Designing an antibody Fv against a DUF806 family protein

The target was a DUF806 family protein from Bacillota, and the sequence used may represent only one domain of it. The binding site spanned helices, strands and loops, mixing charged side chains with exposed backbone and some hydrophobic surface.

Target sequence: MNEYDVFGFLNSDEINNYMNEIRGNEIDVPQIYTGTPDQGFIQNKNAPWIRITAIPGDEVTYADDKRLIEYPRVQIDFWILNYKVEELLKLEQMIYDKMFAHGFERYYKNHNRDVDMTDLQMVQGNFEYQGFSLNED

Starting Fv: VH: QVQLVQSGAEVKKPGSSVKVSCKASGYTSKALVIHWVRQAPGQGLEWIGYIIPLMGETEYNQKFKDKATITADESTNTAYMELSSLRSEDTAVYYCARGYKGLDYWGQGTLVTVSS VL: DIQMTQSPSTLSASVGDRVTITCSASSSINNVHWYQQKPGKAPKLLIYTTSKLQSGVPARFSGSGSGTEFTLTISSLQPDDFATYYCHQDNYLPLTFGQGTKVEVK

Computed backbone of the complex, before any changes:
């Protein structure tokens, strides 16, 4: 599981259509990023959008000095206008539900006013994949 | 079915303050956002600011930052706006409104008259 | 700040007329909301997100536009429609309204 697999989970009609509903407009550019959006995209009128960031680190279970289970972690952020509170809560839950359905558990969530874009909330969720042990008995 | 009921009209002297209340009823959502808007006599609408009681967050139009203080009591679903150091130019009708896909429900308005 | 400029400021019309009010934004925005206000009353939301009718609003009201230019149209003016109309943007803080358009009896 990596950030591109997570992109596949989140890039659904359900989530994309809801983001367009919140925005009040369909847009011709990506709404979900695995990197830095283009300079001109980061504007209030384009909110919401989602960013997926792989979290470095090696959460694995070992047996006989071999890696058996990887527990990849990802950070999923979205930006939304400060006063769209019901929409914030619903989009956060939709992201959680998609991640949970694909074996991820959320171990951290937060939302704060964005330092640079003070009209927006940055809504953060950190997720860890719940791997299974592969024992070669 | 959502109703916003504001406190009654106020007549104030210059230099005093006033606190207007806005009680939301018929409302079951945890995601209340209350905006304040003013309308001077014969004039248009001006946005003052909002409060999100659940998040404890406020935002102000810079024009009113030193004039208005917006607070809320989440337990009673009531927002408040206090206007300080009143001047005759502050004479206006002050509205509260719920923010959800525009300003979809408005209070009846509170006339604040400042006269010497 | 996004300045919203309505045109015309005052419009004289007769029952049955098609009425069009325009709203110009000083820079590109996603959408506007439209309000109707009668004397002594609070504003009432008519159209949200540029083109979506609020519940209970007659179908003769419609909205359109994008970028910097938005319109409110009343297809056949009724006696209840003589009022002042405001556009409103909520993409950028501070939230801003147009100066209003008064629709009055010709």
């Amino acid at each position: 599981m990596n950030e591109y697999d997570v992109f596949g989970f989140l890039n659904s009609d359900e989530i994309n259509n809801y983001m367009n509903e919140i925005r009040g407009n369909e847009i011709d550019v990506p709404q979900i990023y695995t990197g830095t959006p283009d300079q001109g995209f980061i504007q209030n009128k384009n909110a919401p959008w989602i960013r997926i960031t792989a979290i470095p680190g090696d959460e694995v279970t070992y047996a006989d000095d071999k890696r058996l289970i990887e527990y990849p972690r990802v950070q999923i952020d979205f930006w939304i206008l400060n006063y769209k509170v019901e929409e914030l809560l619903k989009l956060e839950q939709m992201i959680y539900d998609k991640m949970f359905a694909h074996g991820f558990e959320r171990y951290y969530k937060n939302h704060n006013r964005d330092v640079d874009m003070t009209d927006l909330q940055m809504v953060q969720g950190n997720f860890e994949y719940q791997g299974f042990s592969l024992n070669e008995d | 079915q959502v109703q916003l009921v504001q406190s009654g009209a106020e007549v104030k002297k210059p230099g005093s303050s006033v606190k207007v209340s806005c009680k939301a009823s018929g409302y079951t959502s945890k995601a209340l956002v209350i905006h304040w808007v003013r309308q001077a006599p014969g004039q248009g609408l001006e946005w003052i600011g909002y409060i999100i009681p659940l998040m404890g967050e406020t935002e102000y139009n810079q024009k009113f930052k030193d004039k208005a203080t917006i607070t809320a009591d989440e337990s009673t679903n009531t927002a408040y706006m206090e206007l300080s150091s009143l001047r005759s130019e502050d004479t206006a009708v002050y509205y509260c409104a719920r923010g959800y896909k525009g300003l979809d429900y408005w209070g009846q308005g509170t006339l604040v008259t400042v006269s010497s | 700040d996004i300045q919203m400029t309505q045109s015309p400021s005052t419009l004289s019309a007769s029952v049955g007329d098609r009425v069009t009010i325009t709203c110009s934004a000083s820079s590109s925005i996603n959408n506007v909301h439209w309000y109707q206000q009668k004397p002594g009353k609070a504003p009432k939301l008519l159209i949200y997100t540029t083109s979506k009718l609020q519940s209970g609003v007659p179908a003769r009201f419609s909205g359109s536009g994008s970028g910097t230019e938005f319109t409110l149209t009343i297809s056949s003016l009724q006696p209840d429609d003589f009022a002042t109309y405001y556009c409103h943007q909520d993409n950028y803080l501070p939230l801003t309204f147009g100066q209003g358009t008064k629709v009055e009896v010709k």

Binder residues are marked HC for the heavy chain and LC for the light chain, and numbering runs sequentially along each chain rather than by an antibody scheme. In the starting model, both chains met around target Tyr83. The HC also reached target Val85, Glu86 and Arg113, while the LC lay against the stretches from Arg23 to Asn25 and from Gln43 to Lys45. All structures and effects on binding described here were computed, not measured at the bench. Each round was compared with the baseline, meaning the best design up to that point.

Round 1. HC A31Y was combined with LC Y92Q. HC Ala31, in CDR-H1, rested against target Val85 and Glu86, while LC Tyr92, in CDR-L3, hydrogen-bonded to target Gln43 and touched Asn44. The pair was predicted to be severely damaging. No reliable binding arrangement emerged, so there were no new contacts to read. A tyrosine may have been too large for the space an alanine had filled, but removal of the LC aromatic ring could also have been responsible.

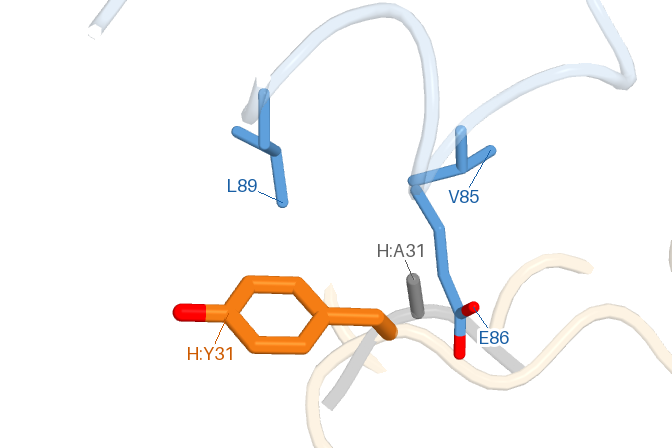
HC A31Y, with the old side chain in gray, the new one in orange, and target Val85, Glu86 and Leu89 in blue. In every panel, a dashed line is a polar contact in that particular model; the discussion ignores those that don't recur across predictions.

Round 2. The substitutions were HC V33S and HC Y50R. HC Val33, in CDR-H1, contacted target Tyr83 and Val85, and HC Tyr50, in CDR-H2, also lay against Tyr83. A large predicted loss followed, and the Fv could not be placed with confidence. Exchanging nonpolar and aromatic surfaces for a small hydroxyl and a long cation probably spoiled the packing around target Tyr83, although the share of each substitution was unknown.

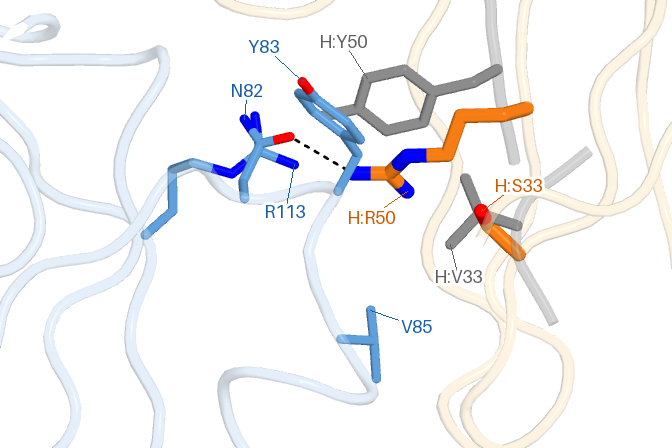
HC Y50R and HC V33S with target Asn82, Tyr83, Val85 and Arg113.

Round 3. HC Y100R was paired with LC N30T. HC Tyr100, in CDR-H3, lay over target Glu86 and Glu87. LC Asn30, in CDR-L1, hydrogen-bonded to the backbone of target Arg23 and Lys45 and packed against Asn25 and Lys45. The pair was predicted to be tolerated, and the baseline stayed unchanged. The arginine formed a salt bridge with target Glu86, while the threonine touched Arg23 and Lys45 and kept only the backbone bond to Lys45. The new charge pair may have offset the lost contacts, or neither change may have mattered much.

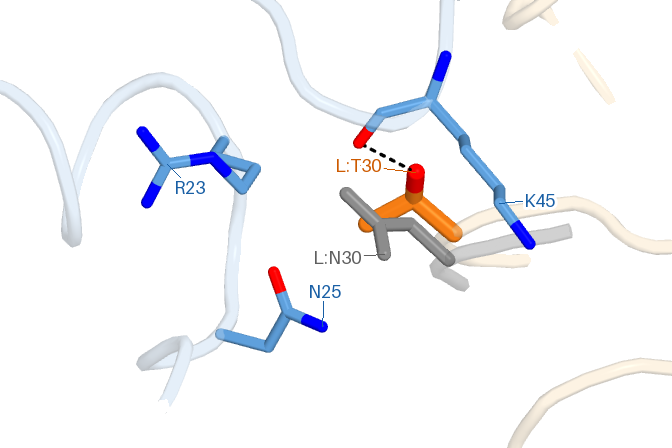
LC N30T with target Arg23, Asn25 and Lys45.

Round 4. LC D90E lengthened an acidic side chain in CDR-L3. LC Asp90 packed against target Tyr83 and hydrogen-bonded to it through both backbone and side chain. The prediction was essentially unchanged, so the substitution was not kept. Glutamate retained the packing and the backbone bond but traded the side-chain bond for a salt bridge with target Lys84, apparently an even exchange.

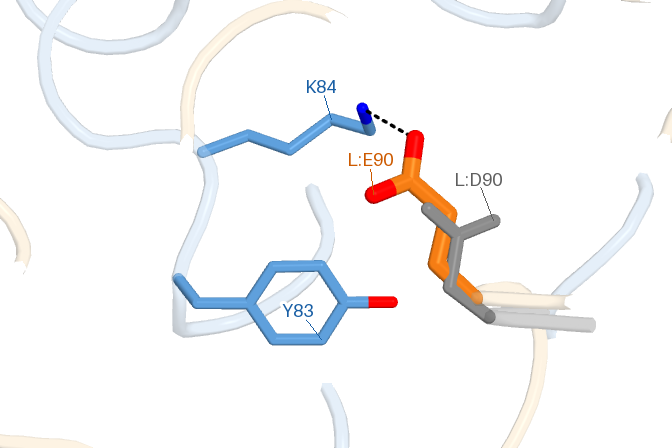
LC D90E with target Tyr83 and Lys84.

Round 5. LC N30L and LC D90I put aliphatic side chains at two polar positions. LC Asn30 had bonded to the backbone of target Arg23 and Lys45, and LC Asp90 to target Tyr83. The result was a large predicted loss, with no dependable model of the complex. Neither new side chain can form hydrogen bonds, and a negative charge was also removed. Either effect could have contributed.

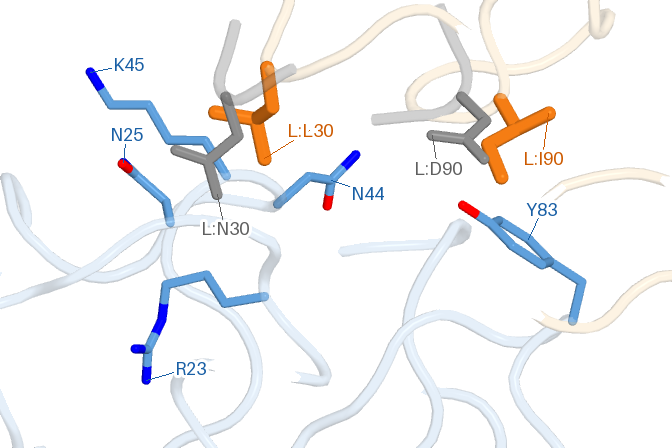
LC N30L and LC D90I with target Arg23, Asn25, Asn44, Lys45 and Tyr83.

Round 6. LC D90N replaced the aspartate beside target Tyr83 with its neutral amide counterpart. This substitution alone was predicted to be severely damaging, and the position of the Fv became uncertain. Because asparagine keeps nearly the same shape, and the longer glutamate had been tolerated, negative charge seemed the important property. A carboxylate is a strong hydrogen-bond acceptor and may also have complemented nearby target Lys84.

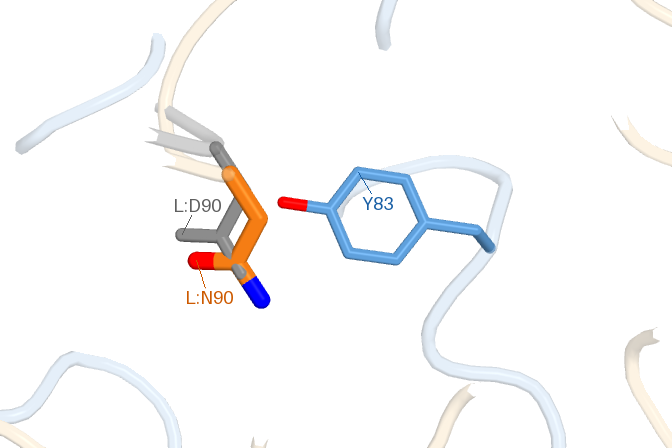
LC D90N with target Tyr83.

Round 7. HC G99Y and LC L95F added aromatic rings to CDR-H3 and CDR-L3. HC Gly99 had no consistent contact with the target, and LC Leu95 only grazed target Tyr83. The pair was predicted to be advantageous and entered the baseline. HC Tyr99 packed against target Tyr83 and Lys84, and LC Phe95 against Tyr83, although LC Leu93 lost its backbone hydrogen bond to target Asp119. The rings probably filled unused space around Tyr83, but neither could be credited separately.

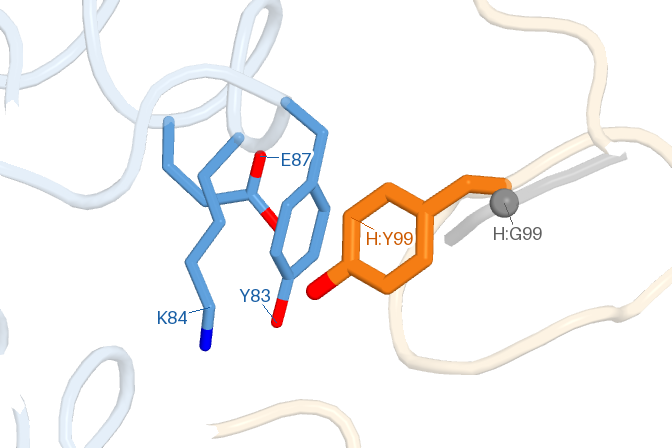
HC G99Y with target Tyr83, Lys84 and Glu87.

Round 8. LC D90E was tried on the new baseline, where LC Asp90 still had its packing and hydrogen bonds with target Tyr83. This time it brought a predicted loss, and aspartate stayed. Glutamate again gave up the side-chain bond but now formed no salt bridge with target Lys84. HC Tyr99, newly lying against that lysine, may have restricted access to it. The verdict on a substitution thus depended on its background.

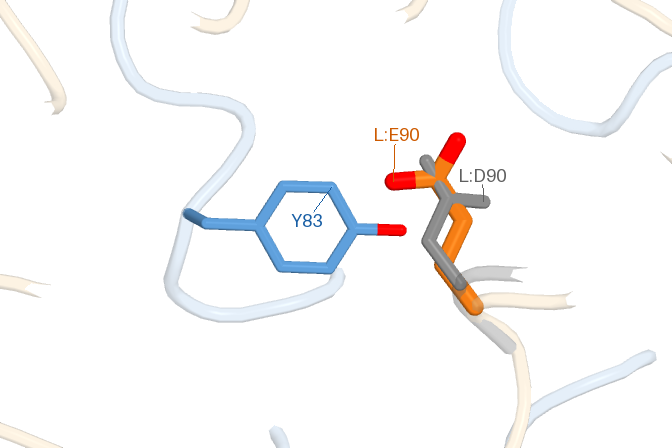
LC D90E with target Tyr83.

Round 9. The substitution was LC N91L, in CDR-L3. LC Asn91 lay against target Asn44 and Lys45, with its own backbone bonded to Asn44 and its side chain bonded to the Asn44 backbone. A predicted gain made this the new baseline. Leucine kept the packing and the bond from its backbone, suggesting that nonpolar contact was worth more here than the amide's hydrogen bond. Elsewhere, HC Glu57 regained a hydrogen bond to target Gln121 seen in the starting model, and LC Ser28 lost its bond to target Lys45.

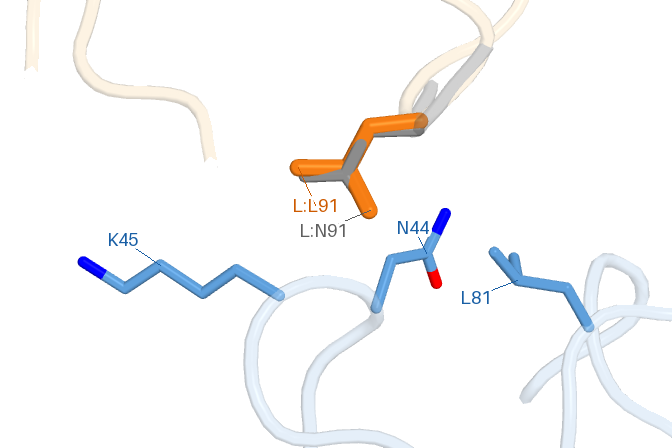
LC N91L with target Asn44, Lys45 and Leu81.

Round 10. HC I52V and LC F95I made two side chains smaller. HC Ile52, in CDR-H2, contacted target Val85, and LC Phe95 contacted Tyr83. The pair was predicted to be tolerated but was not carried forward. The valine touched both target Tyr83 and Val85, whereas the isoleucine scarcely reached Tyr83. HC Met55 and HC Glu57 gained packing against target Leu88 and Arg113, respectively, and LC Tyr92 lost its bond to Gln43. A closer fit of CDR-H2 may have compensated for the missing ring.

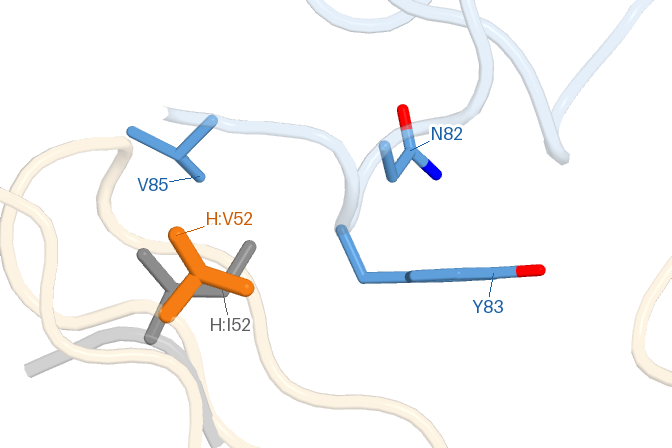
HC I52V with target Asn82, Tyr83 and Val85.

Round 11. HC M55N came together with LC T49N. HC Met55, in CDR-H2, lay against target Val85 and His111, and LC Thr49, in CDR-L2, against Gly24. There was no clear predicted gain or loss, and the baseline stood. HC Asn55 made no lasting target contact, while LC Asn49 stayed on Gly24 and added a hydrogen bond to the backbone of target Glu21. These effects may have cancelled.

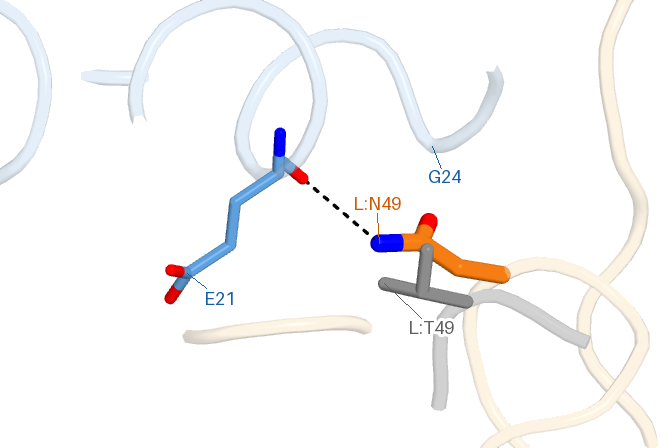
LC T49N with target Glu21 and Gly24.

Round 12. HC Y100S removed a ring that, in this baseline, rested on target Glu86. It was predicted to be tolerated, though it was not adopted. Serine made only marginal contact with Glu86, and neighbouring HC Tyr99 gained a hydrogen bond to target Glu87. Together with the arginine in round 3, this suggested that HC position 100 did not need an aromatic side chain.

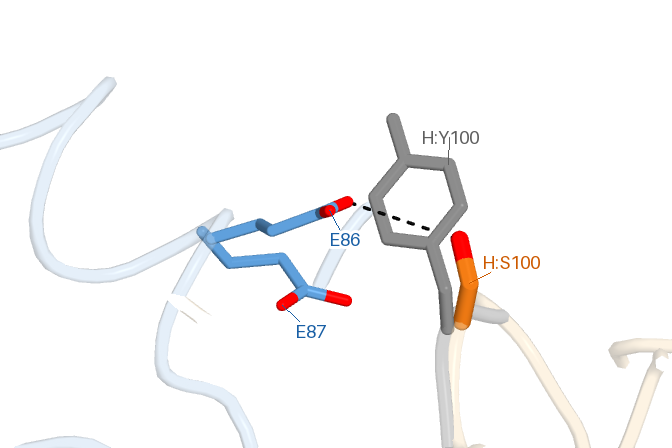
HC Y100S with target Glu86 and Glu87.

Round 13. LC N31D introduced a negative charge in CDR-L1, where LC Asn31 had hydrogen-bonded to the backbone of target Arg23. The substitution was predicted to be advantageous and joined the baseline. Aspartate lost that bond and lay against target Gly24, while adjacent LC Asn30 gained packing with Arg23 and a hydrogen bond to Asn25. LC Tyr92 lost its bond to target Gln43, and LC Leu93 its contact with Asp119. CDR-L1 may have settled more favorably against the target, but these mixed changes did not fully explain the gain.

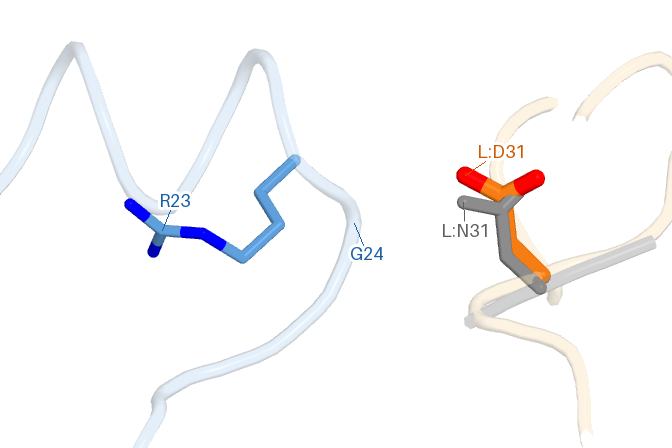
LC N31D with target Arg23 and Gly24.

Round 14. LC T49I placed a larger, nonpolar side chain where threonine had touched target Gly24. The predicted effect was neutral, so threonine remained. Isoleucine made the same contact. With threonine, asparagine and isoleucine all accommodated, resting against this glycine seemed to demand little specific chemistry.

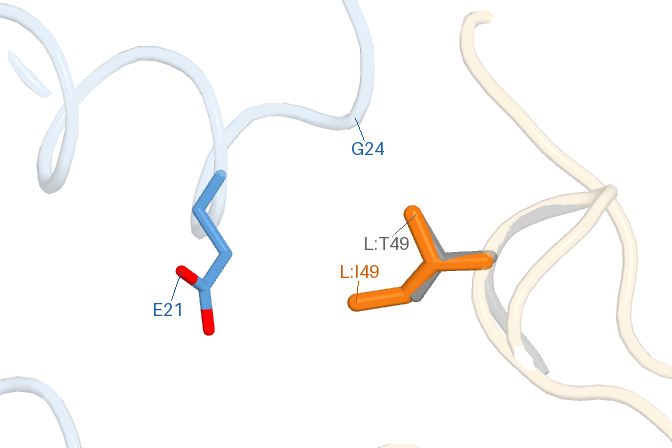
LC T49I with target Glu21 and Gly24.

Round 15. LC L91I was combined with LC F95L. LC Leu91 packed against target Asn44 and Lys45 and bonded to Asn44 through its backbone, while LC Phe95 lay against Tyr83. The pair was predicted to be damaging and was not kept. Both new residues preserved those contacts, but LC Asp90 lost its side-chain bond to target Tyr83, and LC Asn30 its bond to Asn25. Meanwhile LC Tyr92 gained contacts with target Gln43 and Lys45, and LC Leu93 with Asp119. Altered side-chain shapes may have shifted the LC loops away from more valuable bonds, though neither substitution was tested alone.

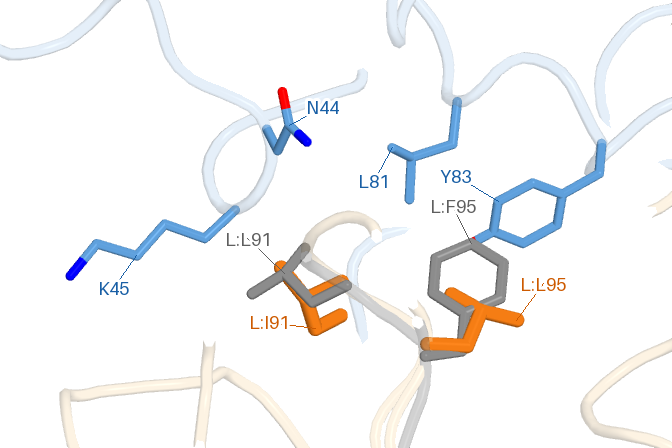
LC L91I and LC F95L with target Asn44, Lys45, Leu81 and Tyr83.

The best design was the baseline set in round 13, carrying HC G99Y with LC N31D, N91L and L95F. It showed a large predicted gain over the starting Fv, and its interface was modelled with confidence.

Final Fv: VH: QVQLVQSGAEVKKPGSSVKVSCKASGYTSKALVIHWVRQAPGQGLEWIGYIIPLMGETEYNQKFKDKATITADESTNTAYMELSSLRSEDTAVYYCARYYKGLDYWGQGTLVTVSS VL: DIQMTQSPSTLSASVGDRVTITCSASSSINDVHWYQQKPGKAPKLLIYTTSKLQSGVPARFSGSGSGTEFTLTISSLQPDDFATYYCHQDLYLPFTFGQGTKVEVK

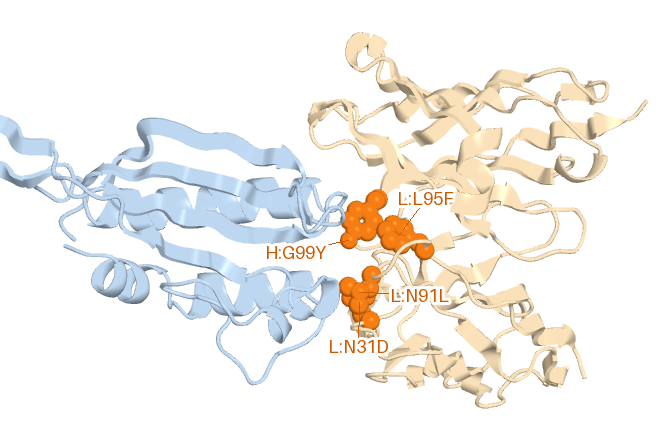
The whole final complex, with the target in pale blue, the binder in pale orange and the side chains that differ from the start as orange spheres.

The predictions favored a binder that enclosed target Tyr83 and Val85 with hydrophobic and aromatic side chains. HC Val33, Tyr50 and Ile52 provided part of that surface, and HC Tyr99 with LC Phe95 extended it, although the phenylalanine was replaceable in one combination. The clearest single preference was for a negative charge at LC position 90, best supplied by aspartate. The predictions also favored leucine at LC 91 against target Asn44 and Lys45, and aspartate at LC 31 against Gly24, next to a hydrogen-bonding residue at LC 30. Salt bridges from HC Glu57 and Glu59 to target Arg113, and from HC Lys101 to target Glu21, appeared in both the starting and final models but were never tested by substitution.

HC 100 and LC 49 accepted varied side chains with little predicted effect. The predictions argued most directly against neutralizing LC Asp90. On the evidence of paired substitutions only, they also disfavored making HC 33 and 50 more polar, enlarging HC Ala31 while removing the ring of LC Tyr92, and combining isoleucine at LC 91 with leucine at LC 95.